# Antibody side-chain swaps against an OmpR/PhoB-type domain

The target is an OmpR/PhoB-type domain-containing protein from the Microgenomates group.

Target sequence: MDQQTLLTIGKRLKELEKLFNNLSIADINNQSKLRGKNKILLDHFENNKSKIINKDEIAEIIWDNPDVTDWAINQVISRFRKKLKKLGINPKRLETINNRGYMWN

Starting antibody Fv, with heavy (HC) and light (LC) chains each numbered sequentially: VH: QVQLQESGPGLVQPSQSLSITCTVSGFSLSRYSVHWVRQSPGKGLEWLGVIFGDGSTSYNAAFISRLSISKDNSKSQVFFKMNSLQTNDTAIYFCVREGRRRIPFQYWGQGTLVTVSA VL: DVLMTQTPLSLPVSLGDQASISCRSSQTLLDDDGNNYFEWYLQKPGQSPKLLIYKVSNRASGVPDRFSGSGSGTDFTLKISRVEAADLGVYYCFQYYDSQLTFGGGTKLEIK

A model of the two together, with the target as the first chain:
């Protein structure tokens, strides 16, 4: 591989690095637009990536009360997913883990 | 010790607005959701909406255009307002708190009768 | 919205009879975890509704064992093995599976 080809590859790698950094900044900026319950949820999920968060824990962080209905928890999660989608954040990052709770990837 | 008590106008004319206050005791409105349910001769029991501990709301789709639920946590009061009443809105209106351990609708107020009549 | 259809609308009985009330939902109330989001309420004359049976078959506190609930998915049944005067009133089924909460039309249990 000649020297000119190596310089060209180096230039392209720098360009790719800049694009990757800009995508990361855009994702952070979109996440910062969350407010209220959705911000509380996102902050908790980001601090606990790849860990299963059960429904009692969701209820506690949202209402300071683990004795809410499954219906109320399901509504909050559904609204969270819809808001993520509106902001261009992939809502499938929040997986439902049957009988266990939710996991944020 | 959990109690809910509705206070409403009794009689309302068609096209007017309905305001009902639910006064609660024995629990914090910041921790528990309060629902509104009505009972009428024509449609039986109907769920109308809910206000959650954080103040967000969800409404029955049939009522969303004319219904507003709000609250004042420091006064332990939930406010129900429904616009453009018609005679078929005549009903008993209840406020209802969710139960413990994921049981819905455990604590009901006594209800307040609202009659819509010209 | 989930339609909840109760039958019968009126159920005349003699005291001591067995009574059976049916409720059918227009879509399944069973989640992937095996939970049915289905309840029975009893409203006695002059009173607010009270929870009778939660999650199909679990009696609420203070409910006698002559009340039993059964069913799954879309078809649910409430049975009263020996009707007493205190059991008279209107029974409502209820679903909280859907985001729009709905009741059945009611079944009035009354003396023949």
């Amino acid at each position: 591989m000649d020297q000119q080809t190596l310089l060209t590859i180096g230039k392209r790698l720098k360009e790719l690095e800049k694009l990757f950094n800009n995508l990361s900044i855009a994702d952070i900026n979109n996440q910062s637009k969350l407010r209220g319950k959705n911000k509380i949820l996102l902050d908790h999920f980001e601090n606990n990536k790849s860990k299963i968060i059960n429904k009692d824990e969701i209820a506690e962080i949202i209402w300071d009360n683990p004795d809410v209905t499954d219906w109320a928890i399901n509504q909050v999660i559904s609204r969270f997913r819809k808001k993520l989608k509106k902001l261009g954040i992939n809502p499938k990052r929040l997986e439902t883990i049957n009988n266990r709770g939710y996991m944020w990837n | 010790q959990v109690q809910l008590q509705e206070s409403g106008p009794g009689l309302v004319q068609p096209s007017q607005s309905l305001s009902i206050t639910c006064t609660v005791s024995g629990f914090s409105l910041s921790r528990y959701s309060v629902h509104w349910v009505r009972q009428s001769p024509g449609k039986g029991l109907e769920w109308l909406g809910v206000i959650f501990g954080d103040g967000s709301t969800s409404y029955n789709a049939a009522f969303i255009s004319r219904l507003s639920i709000s609250k004042d946590n420091s006064k332990s009061q939930v406010f129900f307002k429904m616009n453009s009443l018609q005679t078929n809105d005549t009903a008993i209106y209840f406020c209802v708190r969710e139960g413990r351990r994921r049981i819905p609708f455990q604590y009901w107020g006594q209800g307040t009768l609202v009659t819509v009549s010209a | 919205d989930v339609l909840m259809t109760q039958t019968p609308l009126s159920l005349p009985v003699s005291l001591g009879d067995q009574a059976s009330i049916s409720c059918r939902s227009s879509q399944t109330l069973l989640d992937d975890d095996g939970n049915n989001y289905f309840e029975w309420y009893l409203q006695k004359p002059g009173q607010s509704p009270k929870l009778l049976i939660y999650k199909v078959s679990n009696r609420a506190s203070g409910v006698p064992d002559r009340f039993s609930g059964s069913g799954s998915g879309t078809d649910f049944t409430l049975k009263i093995s020996r009707v007493e005067a205190a059991d008279l009133g209107v029974y409502y089924c209820f679903q909280y599976y859907d985001s729009q909460l709905t009741f059945g039309g009611g079944t009035k249990l009354e003396i023949k």

Every structure and binding outcome here is predicted, and nothing is measured.

## Design 1

The starting antibody has no reliably modelled placement on the target. Were it to carry HC Y32R and LC D98F, how would it fare?

Result: Likely worse than the parent sequence. Its placement remains uncertain, so no contacts explain the decline.

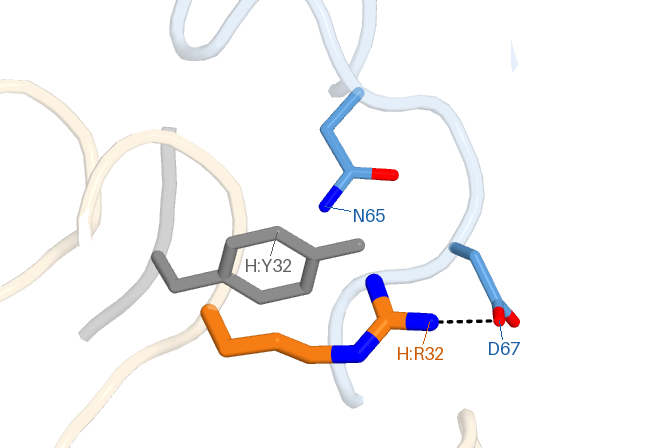
HC Y32R near target Asn65 and Asp67, with the old side chain gray, the new one orange and target residues blue. Only one of the repeated predictions is pictured each time, with dashes for its possible hydrogen bonds; the text counts only contacts that most of the models share.

## Design 2

Do HC E98L and LC D32N, which remove two negative charges with no assignable partners, improve binding?

Result: No, a predicted regression. Again, no dependable complex emerges to show why.

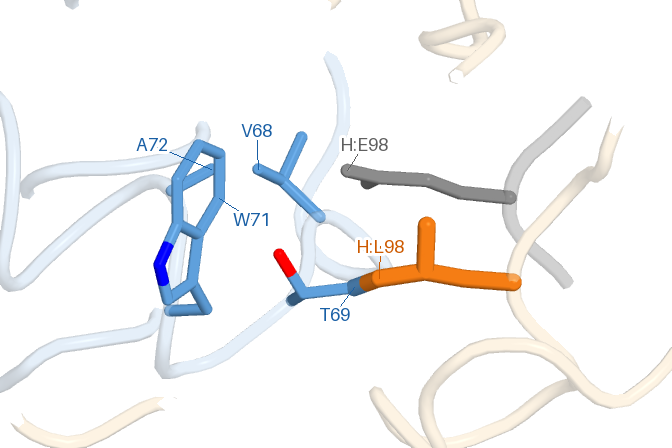
HC E98L near target Thr69, Trp71 and Ala72.

## Design 3

The parent's contacts are still unknown. Could HC P104M and LC D32S cost the antibody some grip?

Result: No, the predicted grip tightens, and this becomes the parent sequence. A defined complex appears, with HC Met104, in the third heavy-chain binding loop, resting against target Thr69 and Trp71. LC Ser32 grazes target Thr96 and Asn98. Flexible, nonpolar methionine plausibly fits the tryptophan ring, though either swap could be responsible.

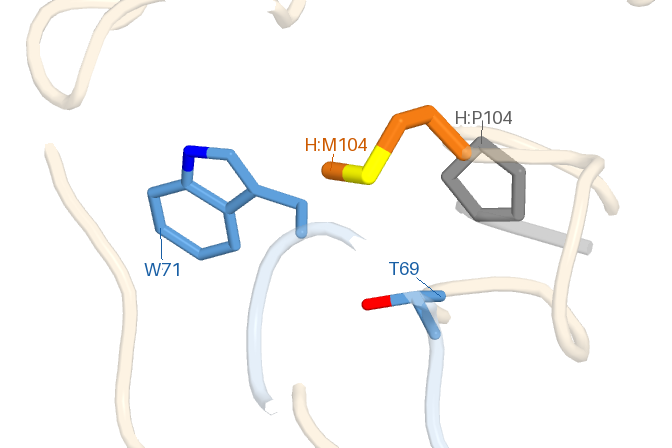
HC P104M with target Thr69 and Trp71.

## Design 4

HC Phe52 lies against target Trp71, while HC Ile103 brushes target Thr69. How would a design with HC F52Y and I103P fare?

Result: Likely on par with the parent sequence, which stays. Both contacts persist, suggesting room for the added hydroxyl and the proline ring. HC Arg101 shifts a backbone hydrogen bond from target Val68 to Asp67.

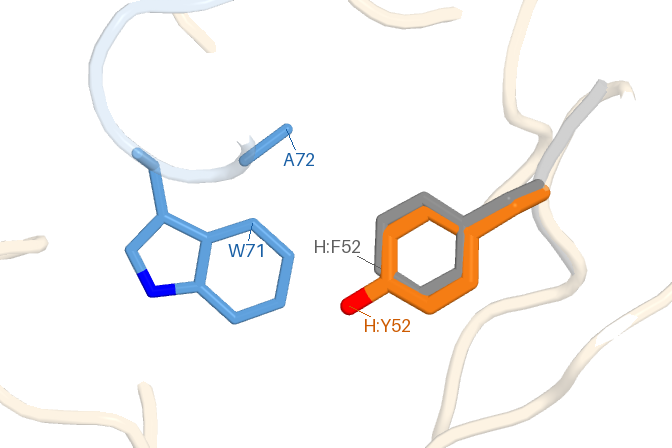
HC F52Y with target Trp71 and Ala72.

## Design 5

HC Arg100 forms a salt bridge with target Asp67. HC Arg101 pairs with target Asp56 and Asp70, and its backbone hydrogen-bonds to those of Val68 and Asp70. Do HC R100M and R101Y improve binding?

Result: No, computed binding declines. HC Met100 still leans on target Asp67 and HC Tyr101 skims it, but the salt bridges and backbone bonds disappear. This acidic patch probably prefers positive partners.

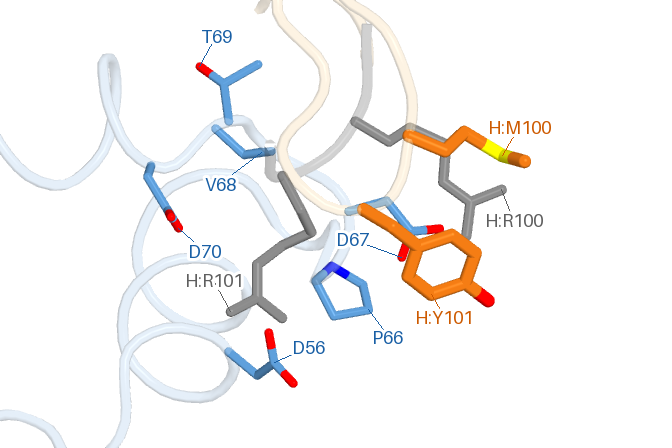
HC R100M and R101Y with target Asp56, Asp67, Val68 and Asp70.

## Design 6

LC Leu101, in the third light-chain loop, sits against target Trp71. Could LC L101I loosen the hold?

Result: No, the expected hold stays about the same, and the parent keeps leucine. Isoleucine meets the same ring, so either nonpolar shape seems adequate.

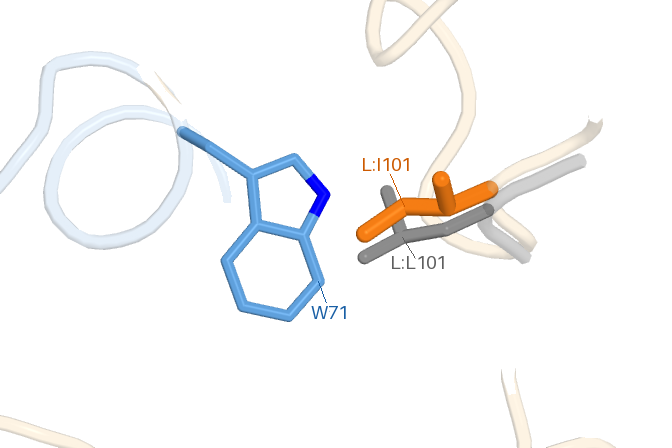
LC L101I with target Trp71.

## Design 7

HC Gly99 lightly contacts target Asp67 and Thr69, and HC Arg101 bridges to target Asp56 and Asp70. Were the antibody to carry HC G99S and R101Y, how would it compare?

Result: Likely far worse than the parent sequence. The model no longer places it reliably. Losing arginine's charge may hurt, as in design 5, and serine may disturb a loop shape that glycine permits.

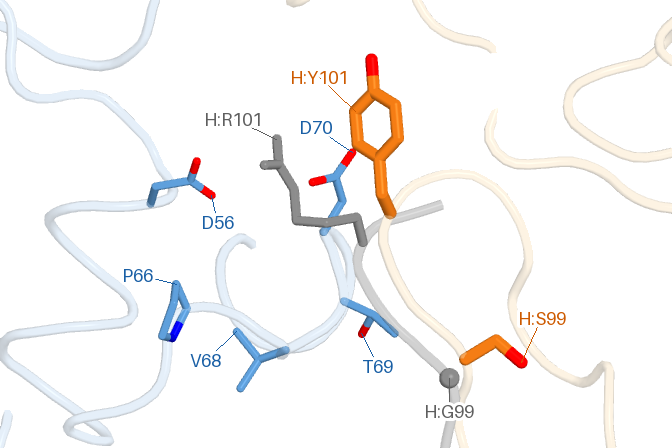
HC G99S and R101Y with target Asp56, Val68, Thr69 and Asp70.

## Design 8

LC Tyr96 presses against target Trp71. Does LC Y96H represent an improvement?

Result: Yes, a predicted improvement, and it is carried forward. The smaller histidine only grazes that tryptophan. Meanwhile, HC Phe52 gains contact with target Trp63 and Gln75, and HC Arg31 gains a salt bridge to target Asp64. A hydrogen bond to target Asn65 and salt bridges to target Lys37 and Asp70 are lost. Less bulk may let the whole interface settle differently.

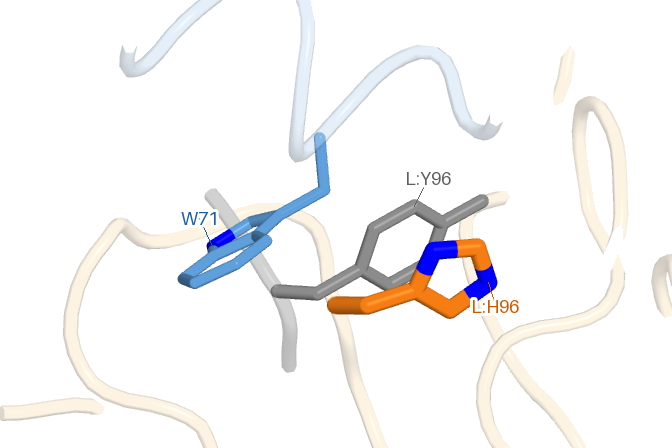
LC Y96H with target Trp71.

## Design 9

HC Arg31 hydrogen-bonds to the target loop at Asp64 and Asn65 and pairs with the aspartate's charge. HC Val50 adjoins target Trp71. Could HC R31N and V50Y cost some grip?

Result: Yes, the predicted grip loosens greatly, and no trustworthy placement remains. Asparagine lacks arginine's reach and charge, while tyrosine may crowd the tryptophan. This design cannot separate the two effects.

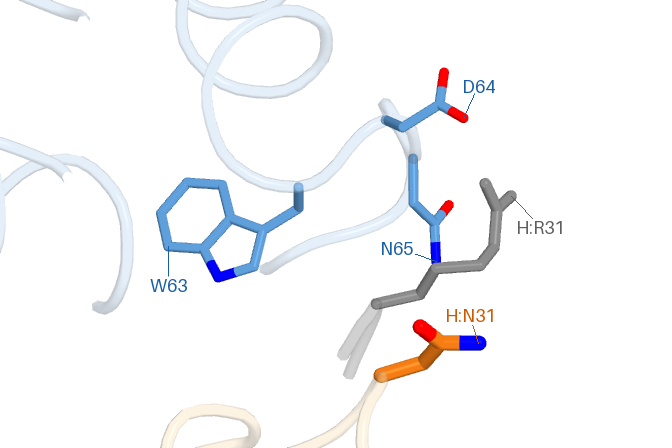
HC R31N with target Trp63, Asp64 and Asn65.

## Design 10

HC Asp54, in the second heavy-chain loop, contacts target Lys37, and HC Ile103 just reaches target Thr69. How would HC D54E with I103V fare?

Result: Likely better than the parent sequence, and both swaps are kept. HC Glu54 nestles against target Ile62 and Trp63, hydrogen-bonds to Trp63 and forms a salt bridge with Arg79. HC Val103 retains the faint contact. Glutamate's extra reach is a plausible explanation, although it is not tested alone.

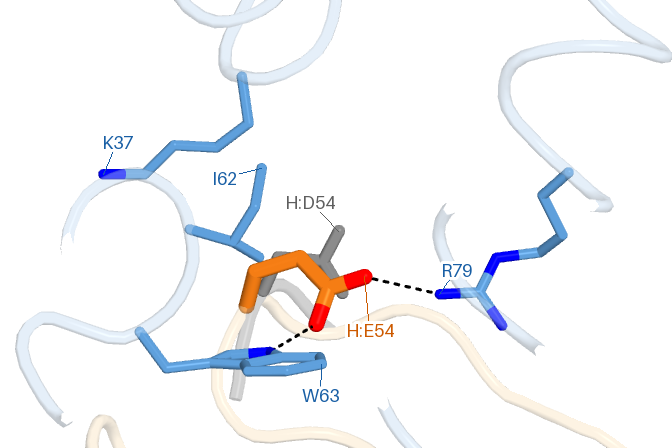
HC D54E with target Lys37, Ile62, Trp63 and Arg79.

## Design 11

HC Met104 rests on target Thr69 and Trp71, while LC Ser32 skims target Asn98 and Asn99. Does restoring the starting residues, through HC M104P and LC S32D, improve binding?

Result: No, a large predicted regression. HC Pro104 only brushes target Thr69 and misses Trp71, while LC Asp32 grazes target Asn98. HC Arg101 also loses its backbone bond to target Val68. Lost packing and an altered loop probably outweigh the contacts gained elsewhere.

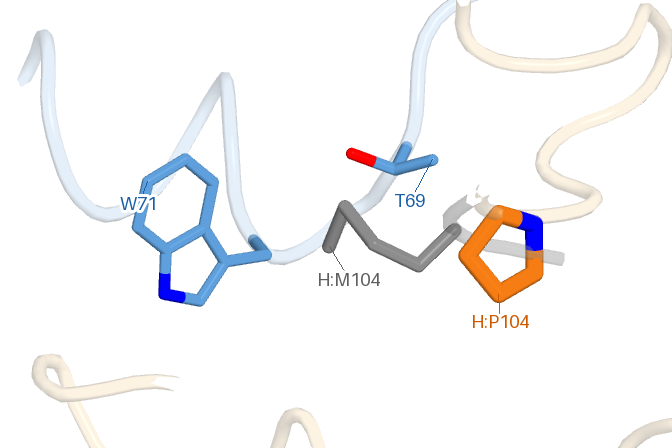
HC M104P with target Thr69 and Trp71.

## Design 12

LC Tyr37, in the first light-chain loop, touches and hydrogen-bonds to target Asp70. LC Tyr97 has no consistent target partner. Could LC Y37K and Y97L weaken the hold?

Result: No, the modelled hold strengthens, and both join the parent sequence. LC Lys37 forms a salt bridge with target Asp70, while LC Leu97 remains unengaged. Charge pairing may outweigh some lost heavy-chain packing on target Trp63 and Trp71, though leucine could contribute indirectly.

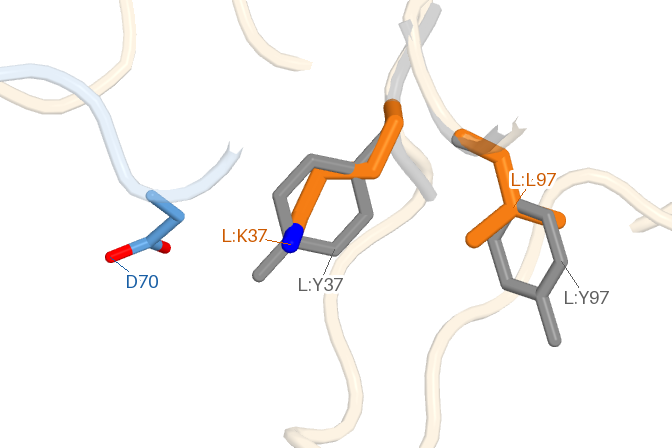
LC Y37K and Y97L with target Asp70.

## Design 13

HC Ser30 brushes target Trp63, and LC Ser99 lightly meets target Trp71 and Gln75. Were the antibody to carry HC S30Y and LC S99N, where would it stand?

Result: Likely far below the parent sequence. LC Asn99 contacts target Gln75 and hydrogen-bonds to Ser78, but HC Tyr30 finds no lasting partner. HC Arg31 loses its salt bridge, HC Phe52 leaves target Arg79, and HC Glu54 moves from target Ile62 to Lys37. The local gains seem to come at the expense of more valuable contacts.

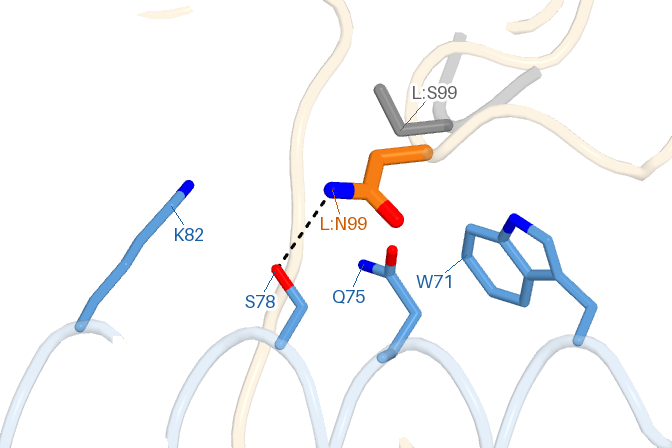
LC S99N with target Trp71, Gln75, Ser78 and Lys82.

## Design 14

HC Phe52 lies along a target helix, touching Trp71, Ala72, Gln75 and Arg79. LC Asp98 hydrogen-bonds through its backbone to target Trp71. Do HC F52S and LC D98T improve binding?

Result: No, a regression is expected. LC Thr98 preserves the backbone bond, but HC Ser52 makes no persistent contact, and HC Arg31 loses its bonds to target Asp64. Serine is probably too small to replace the ring, despite new polar contacts elsewhere.

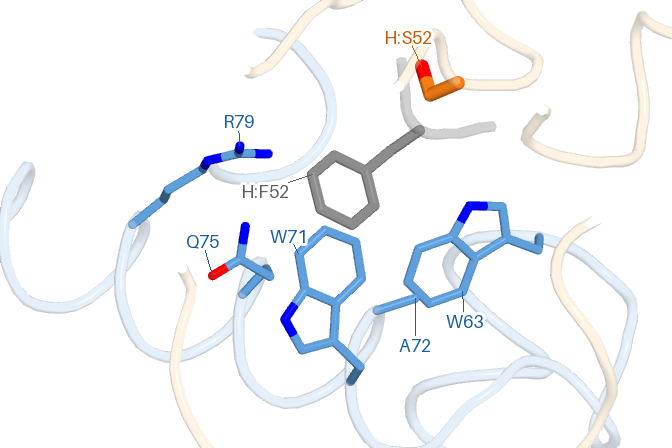
HC F52S with target Trp71, Ala72, Gln75 and Arg79.

## Design 15

HC Arg31 holds target Asp64 and Asn65 through charge, hydrogen bonds and packing. Could HC R31T alone cost some grip?

Result: Yes, the predicted grip loosens sharply. Threonine merely grazes target Asn65. HC Phe52 also loses target Gln75 and Arg79, and HC Glu54 again trades target Ile62 for Lys37. This single swap suggests that arginine both anchors its own loop and helps position the neighboring one.

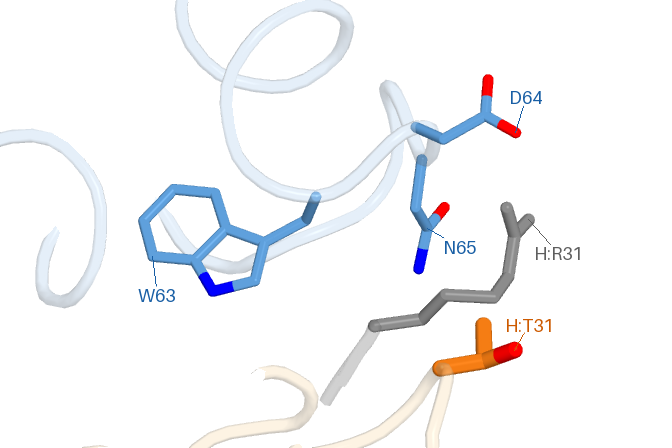
HC R31T with target Trp63, Asp64 and Asn65.

## What does this target want?

Design 12 is the best overall, predicted to bind far better than the start and with a confidently modelled interface. It carries HC D54E, I103V and P104M, plus LC D32S, Y37K, Y96H and Y97L.

Final sequence: VH: QVQLQESGPGLVQPSQSLSITCTVSGFSLSRYSVHWVRQSPGKGLEWLGVIFGEGSTSYNAAFISRLSISKDNSKSQVFFKMNSLQTNDTAIYFCVREGRRRVMFQYWGQGTLVTVSA VL: DVLMTQTPLSLPVSLGDQASISCRSSQTLLDSDGNNKFEWYLQKPGQSPKLLIYKVSNRASGVPDRFSGSGSGTDFTLKISRVEAADLGVYYCFQHLDSQLTFGGGTKLEIK

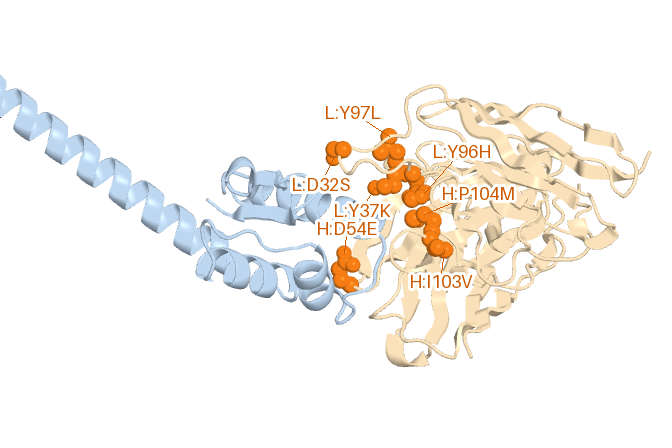
The whole final complex, with the target pale blue, the binder pale orange and side chains that differ from the start as orange spheres.

The predictions favor long, positive side chains facing the target's aspartates: HC Arg31 for Asp64, HC Arg100 for Asp67, HC Arg101 for Asp56 and Asp67, and LC Lys37 for Asp70.

Around target Trp71, they favor nonpolar packing from HC Val50, Phe52 and Met104 and LC Leu101, with histidine rather than tyrosine at LC position 96. At HC position 54, they favor an acid long enough to reach target Trp63 and Arg79.

They disfavor designs that neutralize those arginines, shrink HC Phe52 or return proline to HC position 104. Added bulk at HC positions 30 and 50 or LC position 99 also warrants caution. Of these warnings, only the one for HC Arg31 is backed by a swap made alone.